Changes to a minibinder against a YbaK domain protein

The target is a YbaK/aminoacyl-tRNA synthetase-associated domain-containing protein.

Target sequence: MKVTNQIESEIKQVMESLSITYSWIDVDPDFADTENFCQKYNYPMDKSGNTILVASKRGDKKYSACIVLATTRLDVNKKVKELMQVSRLSFANAEETTEITGMLIGGVTPVALPENLPLYIDSKVMHKDYVIIGGGSRSGKIQLDPEELLKLPNARVIEGLSKS

Starting binder sequence: DDEDLTPEELRARVYRIIRELRAAARALARGDDPDGGISAAFVRRRLERIADKLQEMVESGEDDLYDILQWFAQAALVFPRLNFLWDAYEDV

The predicted pose of the binder on its target:
Amino acid sequence: MKVTNQIESEIKQVMESLSITYSWIDVDPDFADTENFCQKYNYPMDKSGNTILVASKRGDKKYSACIVLATTRLDVNKKVKELMQVSRLSFANAEETTEITGMLIGGVTPVALPENLPLYIDSKVMHKDYVIIGGGSRSGKIQLDPEELLKLPNARVIEGLSKS
Amino acid sequence: DDEDLTPEELRARVYRIIRELRAAARALARGDDPDGGISAAFVRRRLERIADKLQEMVESGEDDLYDILQWFAQAALVFPRLNFLWDAYEDV
Repeated sequence: MKVTNQIESEIKQVMESLSITYSWIDVDPDFADTENFCQKYNYPMDKSGNTILVASKRGDKKYSACIVLATTRLDVNKKVKELMQVSRLSFANAEETTEITGMLIGGVTPVALPENLPLYIDSKVMHKDYVIIGGGSRSGKIQLDPEELLKLPNARVIEGLSKS
Repeated sequence: DDEDLTPEELRARVYRIIRELRAAARALARGDDPDGGISAAFVRRRLERIADKLQEMVESGEDDLYDILQWFAQAALVFPRLNFLWDAYEDV
């Protein structure tokens, strides 16, 4: 059982320690899915960001986190493979995601990720006037200027990380 | 360790996912009496849209089959109701 208040408090503390300006959105967990969230809470789909963990499938185990807009597909087989210098990738499964992040699938946030985990941000994310990302739980989301994401450790903006 | 899937195996997995998504949507529709929750109706429509998108992608032939399965895997990462299909995409 996760304790929602503890997860959300830790995420907020990390953002405040990094001087990230943000707004917190309380979310009914039944509406946490991006499409349902946008319809219920009146936000545009093309300003939602998904944080996705990828894992090497061969060789030494490597991970990275990628932020792409919810309306786009992560280019795993070309761009992320090049960035990670591996021969084969897959998405991290639920167990791997929880072990690495302490977060559940559907609520992953780029905030408070391990400092040694590369964080790749699709350039399309940076062009929005705001984005909404996961809050680490299914009970909250974070609205912020995408430039605030550059305050996160290991953040890199990547041209062409997503495809339509 | 893992062997690459053949194109035939990948295609079969895509069509299995489509069939199971549509079956799950039909099961939700049968469980949605007139007083059913909005969440169930939303989930049903989302399952149907995902199945339709997968079918469009496979029939167009523009994406390779690994990309199609990885698109589905990406959808499952943000929509946990898809986890019942984990075994169809876990090794892609």

All structures and effects described here come from computation, not experiment.

The first variant makes the change S39→V in the binder's second helix, where serine only grazes the target's D30. Its predicted association with the target is on par with that of the starting design, which remains the working design. Valine rests against the target's D30 and F31, but this small added contact appears to count for little.

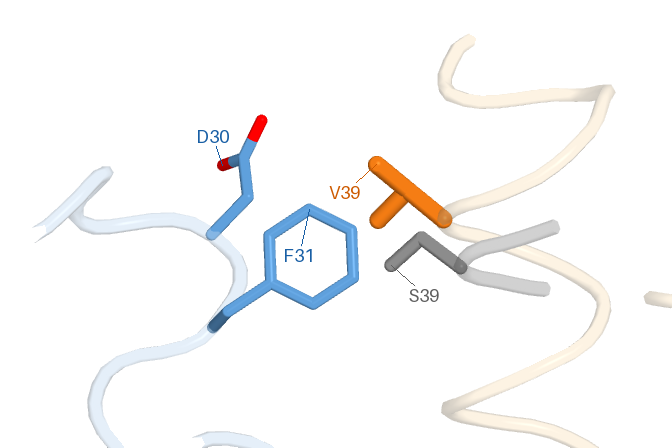
S39→V is shown with the target's D30 and F31, with the old side chain gray, the new one orange and target residues blue, as in every close-up. Only one of the repeated predictions is pictured each time, with dashes for its possible hydrogen bonds; only those that persist from model to model count as bonds in the text.

D67→Q alters the binder's third helix, where aspartate hydrogen-bonds to the target's N77 and forms a salt bridge with its K163. Following this change, the binder is expected to bind less tightly, so D67 stays. The variant cannot be placed reliably on the target, leaving no new contacts to read. Glutamine is longer and uncharged, and either difference could upset this polar site.

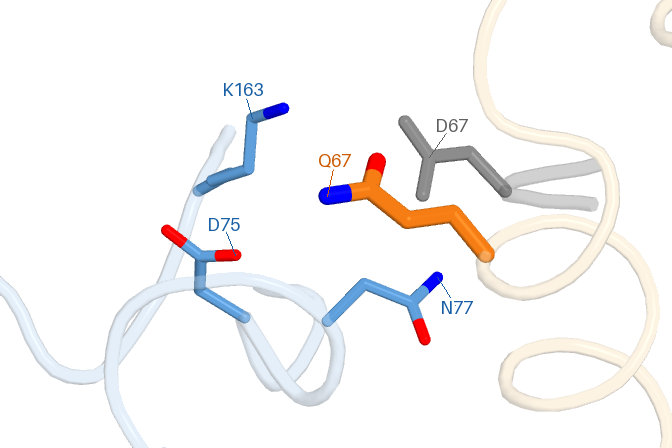
D67→Q is shown with the target's D75, N77 and K163.

In D63→E/L77→I, the binder's loop residue D63 starts out paired with the target's R73, while its third-helix L77 lies against the target's F91 and makes a backbone hydrogen bond to G106. The pair seems to enhance predicted affinity, and this becomes the working design. E63 keeps the salt bridge, and I77 keeps the F91 contact without the backbone bond. The binder's D91 gains a backbone hydrogen bond to the target's R88, while its D67 loses the bridge to K163. These trades do not clearly explain the gain, and neither change can be credited alone.

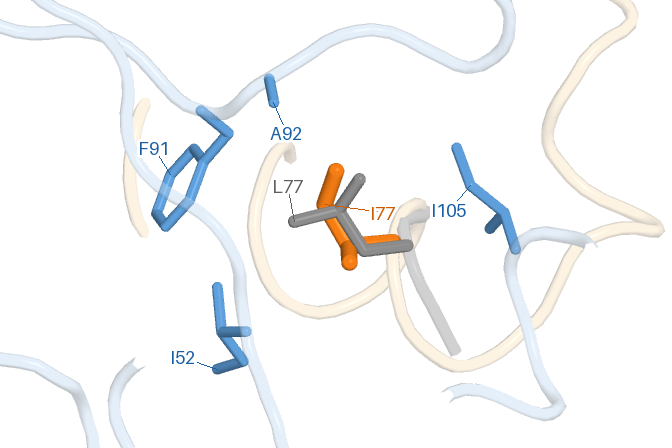
L77→I is shown with the target's I52, F91, A92 and I105.

F79→E replaces a ring in the loop after the binder's third helix that leans on the target's D33. As a result, computed affinity is neither gained nor lost, and the change is not kept. Glutamate brings a like charge near D33, and the binder's R46 and P80 lose packing against the target's E35 and G106, respectively. That this costs so little suggests the ring is dispensable.

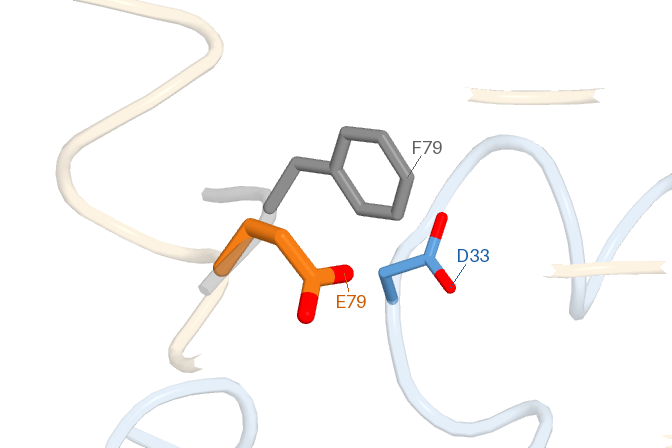
F79→E is shown with the target's D33.

W71→Y exchanges the third-helix aromatic that lies against the target's R73. Compared with the working design, this variant's modelled binding is judged better, and it is carried forward. Tyrosine still lies against R73. The binder gains salt bridges from D4 to the target's R58 and from D67 to its K163, plus packing of Q70 on the target's V76, while the binder's S39, P80 and D91 lose contacts. The smaller ring may preserve a favorable aromatic–arginine pairing while letting the helix settle differently.

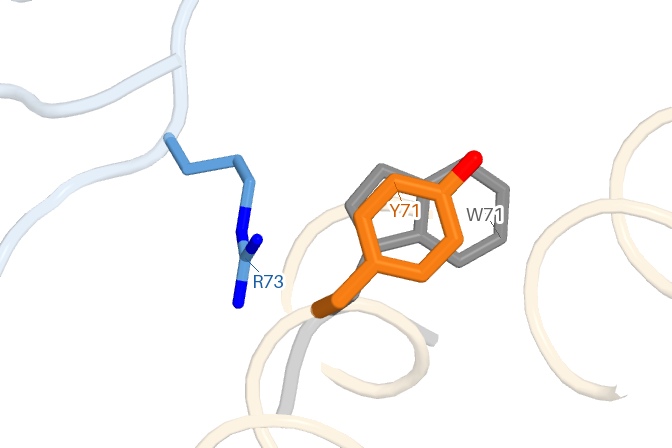
W71→Y is shown with the target's R73.

F42→N/D67→Y/Y89→N touches three helices. The binder's F42 covers the target's E35, N36 and Q39, its D67 bonds to the target's R73, N77 and K163, and its Y89 both packs against and hydrogen-bonds to the target's F91. For this binder, predicted association is disfavored relative to the working design, and the changes are dropped. It adopts a different pose, with N42 bonded to the target's D30, Y67 against its R73, and N89 making no lasting contact. Losing two rings and a charge probably removes support for the earlier pose, though their shares cannot be separated.

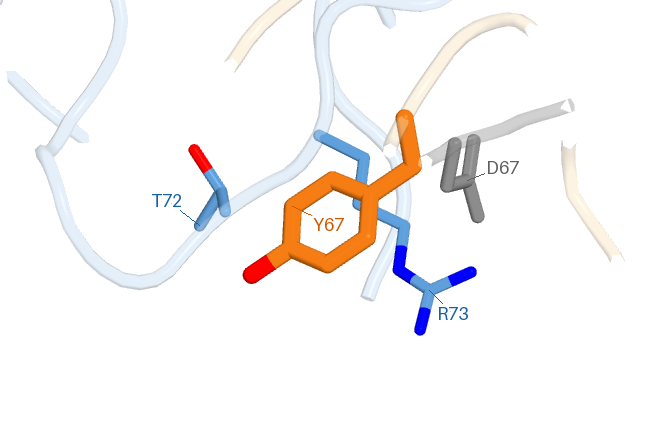
D67→Y is shown with the target's T72 and R73, with the old binder superimposed on the new pose.

In D35→T/Q70→L/D91→Q, the binder's loop residue D35 has no stable contact, and its D91 only brushes the target's K57. Its third-helix Q70 packs against the target's V76 and F91 and hydrogen-bonds to N77. The variant is expected to bind as tightly as the working design, which stands. L70 contacts the same target residues without the hydrogen bond, T35 remains free, and Q91 brushes the target's R88. Nonpolar packing may be an adequate substitute for the glutamine's bond.

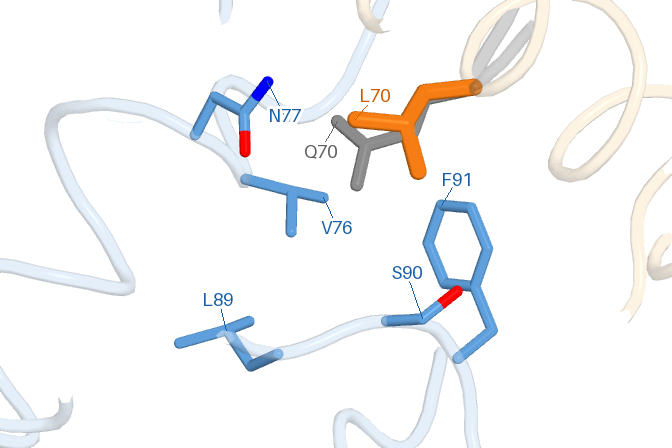
Q70→L is shown with the target's V76, N77, L89, S90 and F91.

A73→Y enlarges a third-helix residue that sits against the target's F91. The change seems to diminish predicted affinity and is set aside. Tyrosine still contacts F91, but the binder's I77 moves from that ring to the target's I52, and its W86 picks up the target's I105. The added bulk probably disturbs the neighboring packing without making up for it.

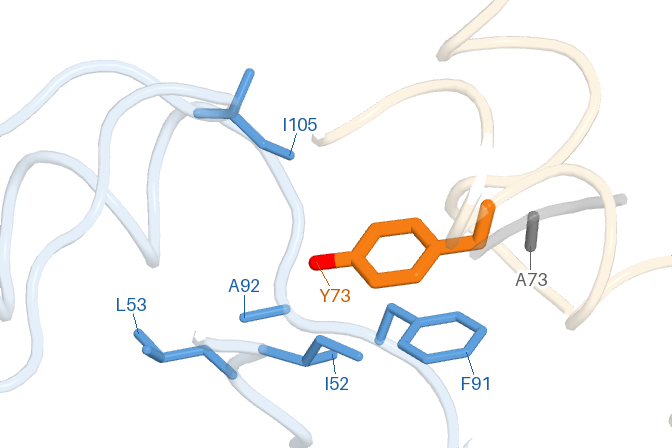
A73→Y is shown with the target's I52, L53, F91, A92 and I105.

In R46→Y/Y66→F/A73→W, the binder's second-helix R46 begins with salt bridges to the target's D33 and E35, its third-helix Y66 rests on the target's R88, and its A73 on F91. Computed affinity shows no real gain or loss, so the working design is unchanged. The pose shifts. W73 reaches the target's I52, L53, F91 and V108 and bonds to the A92 backbone, F66 lies across the target's V76, N77, S90 and F91, and Y46 meets its D33. The binder's E63 loses its salt bridge, and its D67 the bond to the target's N77. New packing may offset the lost polar contacts, so a large residue at binder position 73 can be accommodated in this altered setting.

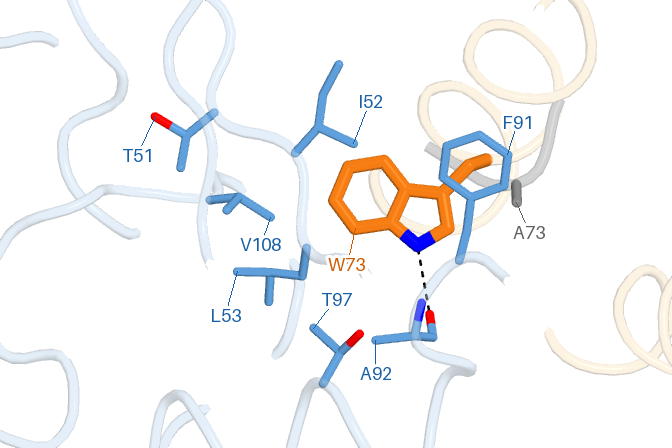
A73→W is shown with the target's T51, I52, L53, F91, A92, T97 and V108, with the old binder superimposed on the new pose.

F79→R/Y89→M replaces the binder's loop ring beside the target's D33 and its fourth-helix ring on the target's F91. The variant's modelled binding is judged worse than the working design's, and it is not kept. R79 forms a salt bridge with the target's E35, but M89 holds no contact. Since F79 could be replaced earlier without cost, losing the packing and hydrogen bond of Y89 is the likelier cause, though it is not isolated.

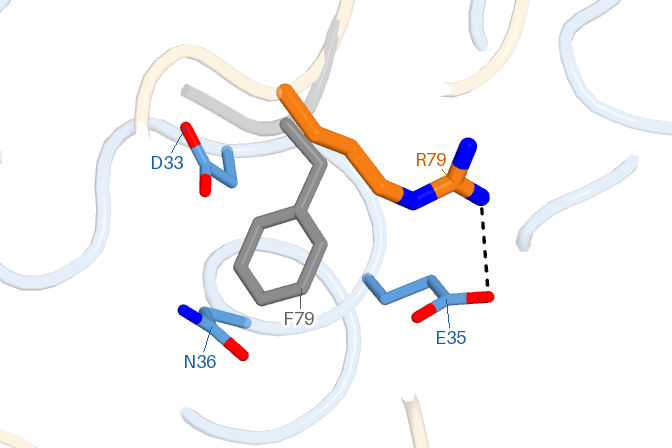
F79→R is shown with the target's D33, E35 and N36.

D4→E/D67→R changes two binder aspartates. D4, in the opening loop, pairs with the target's R58 and R88, while D67 bonds to the target's R73, N77 and K163. Predicted association is strongly disfavored relative to the working design, and both aspartates stay. No dependable pose emerges. Arginine would put a long, positive side chain near the target's K163, which fits the setbacks with other D67 replacements, although E4 may contribute.

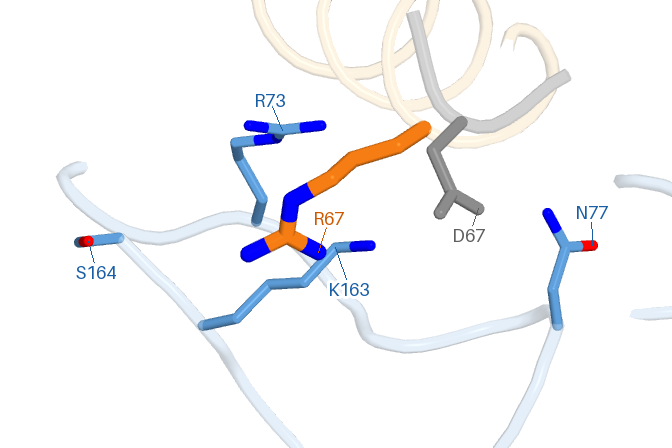
D67→R is shown with the target's R73, N77, K163 and S164, with the variant superimposed on the earlier design's pose.

R46→D/M57→R alters the second helix, where the binder's R46 pairs with the target's D33 and E35 and its M57 just reaches the target's R73. This binder is expected to bind far less tightly and is discarded. D46 sits near the like-charged target E35, R57 finds no steady partner, and the binder's E63 loses its bridge to the target's R73. Turning attraction into repulsion at the acidic patch is a plausible cause, but the new arginine may also disturb the E63 pairing.

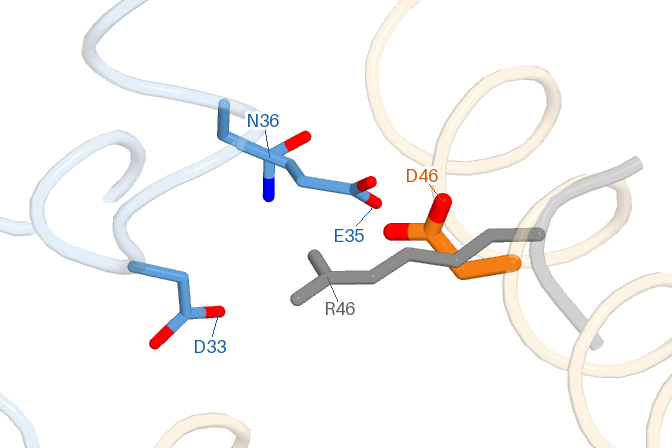
R46→D is shown with the target's D33, E35 and N36.

D4→S removes the binder's opening-loop charge that pairs with the target's R58 and R88. It seems to leave predicted affinity intact and is not adopted. Serine hardly reaches either arginine, while the binder's E90 gains a backbone hydrogen bond to the target's K57. Salt bridges from a presumably mobile, exposed tail may be worth little.

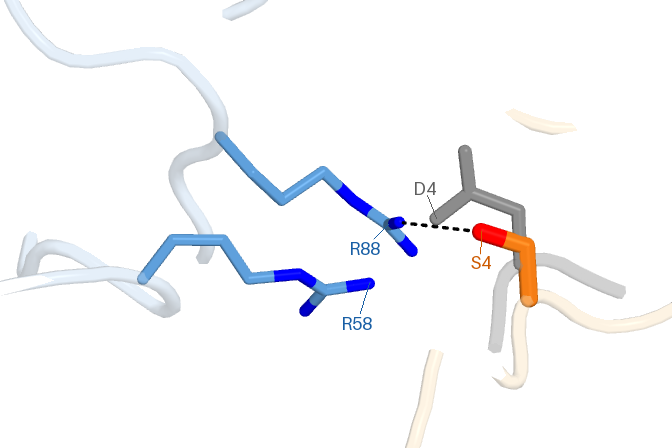
D4→S is shown with the target's R58 and R88.

In Q70→A/F79→E/R81→T, the binder's Q70 contacts the target's V76, N77 and F91, its F79 leans on the target's D33, and its loop residue R81 has no stable partner. As a result of these changes, computed affinity is gained, and this becomes the working design. A70 retains the F91 contact, and T81 hydrogen-bonds to the target's D33, beside which E79 packs despite their shared charge. The binder's Y66 gains a backbone bond to the target's N77 and its I77 reaches N93, while its R46 loses the bridge to D33 and its D67 nears the target's acidic D75. F79→E alone was neutral, so the benefit may come from a closer fit at A70, the T81 bond, or the combination.

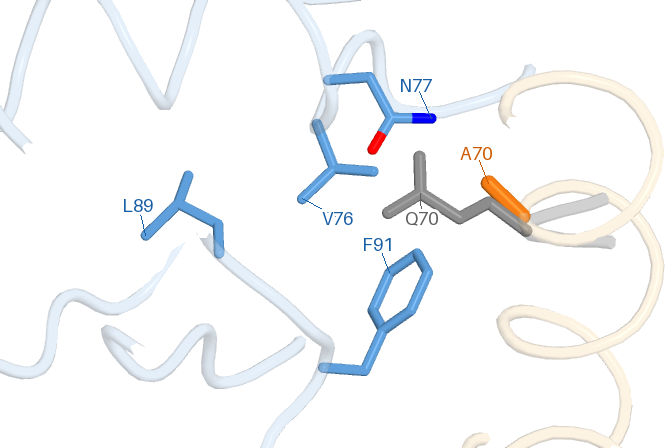
Q70→A is shown with the target's V76, N77, L89 and F91.

I17→L/V78→T changes the binder's first-helix I17, which has no steady target contact, and its third-helix V78, which rests on the target's N50 and I52. Modelled binding is judged equivalent to the working design's, and neither change is kept. L17 stays out of contact, and T78 touches the same residues as valine. The binder's P80 and T81 gain packing on the target's D33, while A70, P80 and W86 lose other contacts. Threonine's similar branched shape probably suits this partly polar spot.

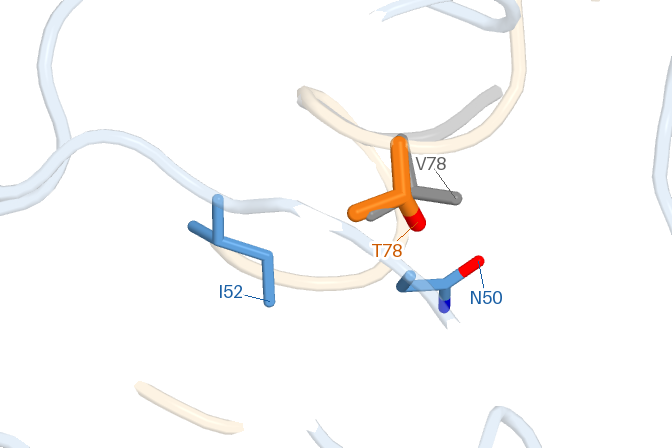
V78→T is shown with the target's N50 and I52.

S39→V/V78→T combines two earlier changes, at a binder serine that now lacks lasting contact and the valine against the target's N50 and I52. Predicted association is on par with the working design, which is retained. V39 again meets the target's D30 and F31, and T78 keeps valine's partners, but the binder's R46 and A70 lose hold of the target's E35 and F91, respectively. Both changed positions appear tolerant of these modest swaps.

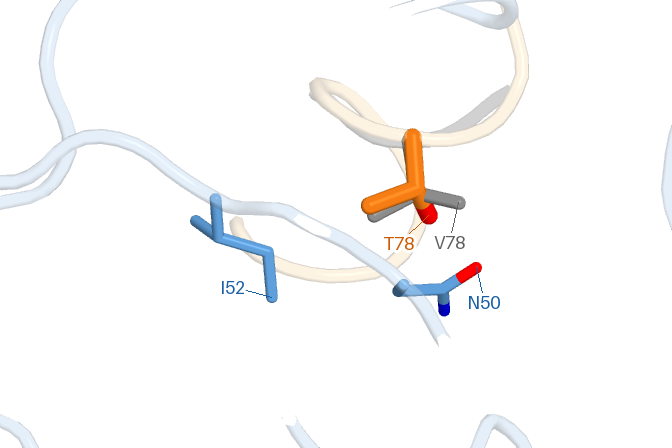
V78→T is shown with the target's N50 and I52.

R46→V/Y71→A shortens the binder side chains that pair with the target's E35 and lie against its R73, respectively. The variant is expected to bind less tightly and is not carried forward. V46 makes no stable contact and A71 scarcely reaches R73. The binder's Q74, I77 and E79 find new contacts, while D67, A70 and I77 lose others. Giving up both a salt bridge and an aromatic contact likely outweighs the gains, though neither loss is isolated.

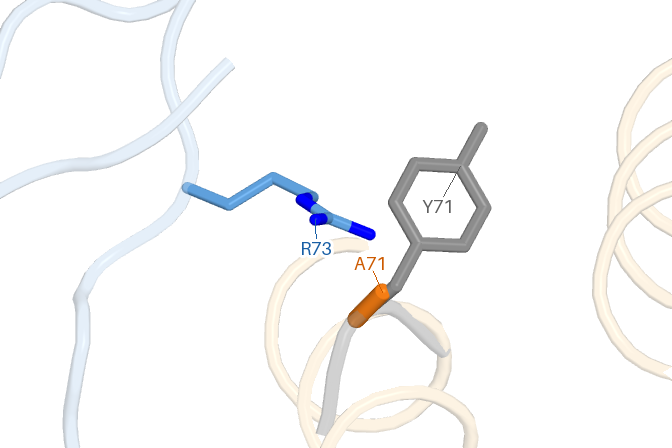
Y71→A is shown with the target's R73.

The best design overall carries D63→E/Q70→A/W71→Y/L77→I/F79→E/R81→T. It is predicted to bind far better than the start, with a confidently modelled interface.

Final binder sequence: DDEDLTPEELRARVYRIIRELRAAARALARGDDPDGGISAAFVRRRLERIADKLQEMVESGEEDLYDILAYFAQAAIVEPTLNFLWDAYEDV

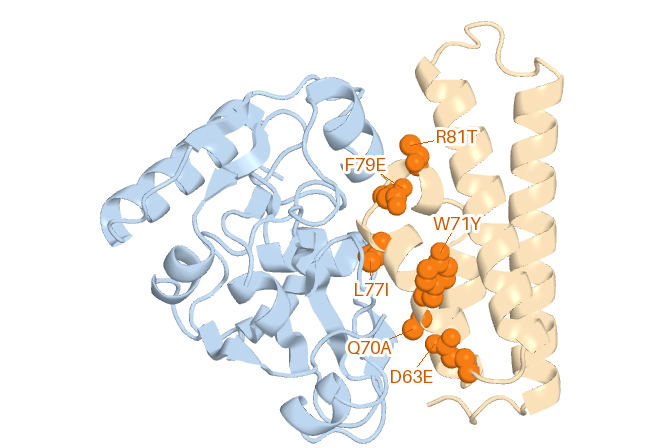
The whole final complex is shown with the target pale blue, the binder pale orange and the side chains that differ from the start as orange spheres.

The predictions favor a binder whose third helix fits closely over the target's I52 and F91. Small side chains at binder positions 70 and 73 suit this pose, along with branched ones at 77 and 78 and the untested Q74, which bonds to the backbone of the target's T72 and L74. The binder's W86 and Y89 add aromatic cover on the target's F91, and both variants that replace Y89 fare worse, although each carries other changes. Beside this core, the models favor aspartate at binder position 67 for the target's N77 and K163, and tyrosine at 71 with an acid at 63 for its R73. At the target's acidic D33 and E35, the best design uses R46 and R49 for salt bridges and T81 for a hydrogen bond.

The predictions argue against replacing the binder's D67, putting an acid at its position 46, or stripping the side chains at 46 and 71 together. They also disfavor tyrosine at binder position 73 on its own, while tryptophan there only breaks even, with other changes and a shifted pose. Binder positions 4, 39 and 79 look more forgiving, as changing each alone leaves predicted affinity about where it was.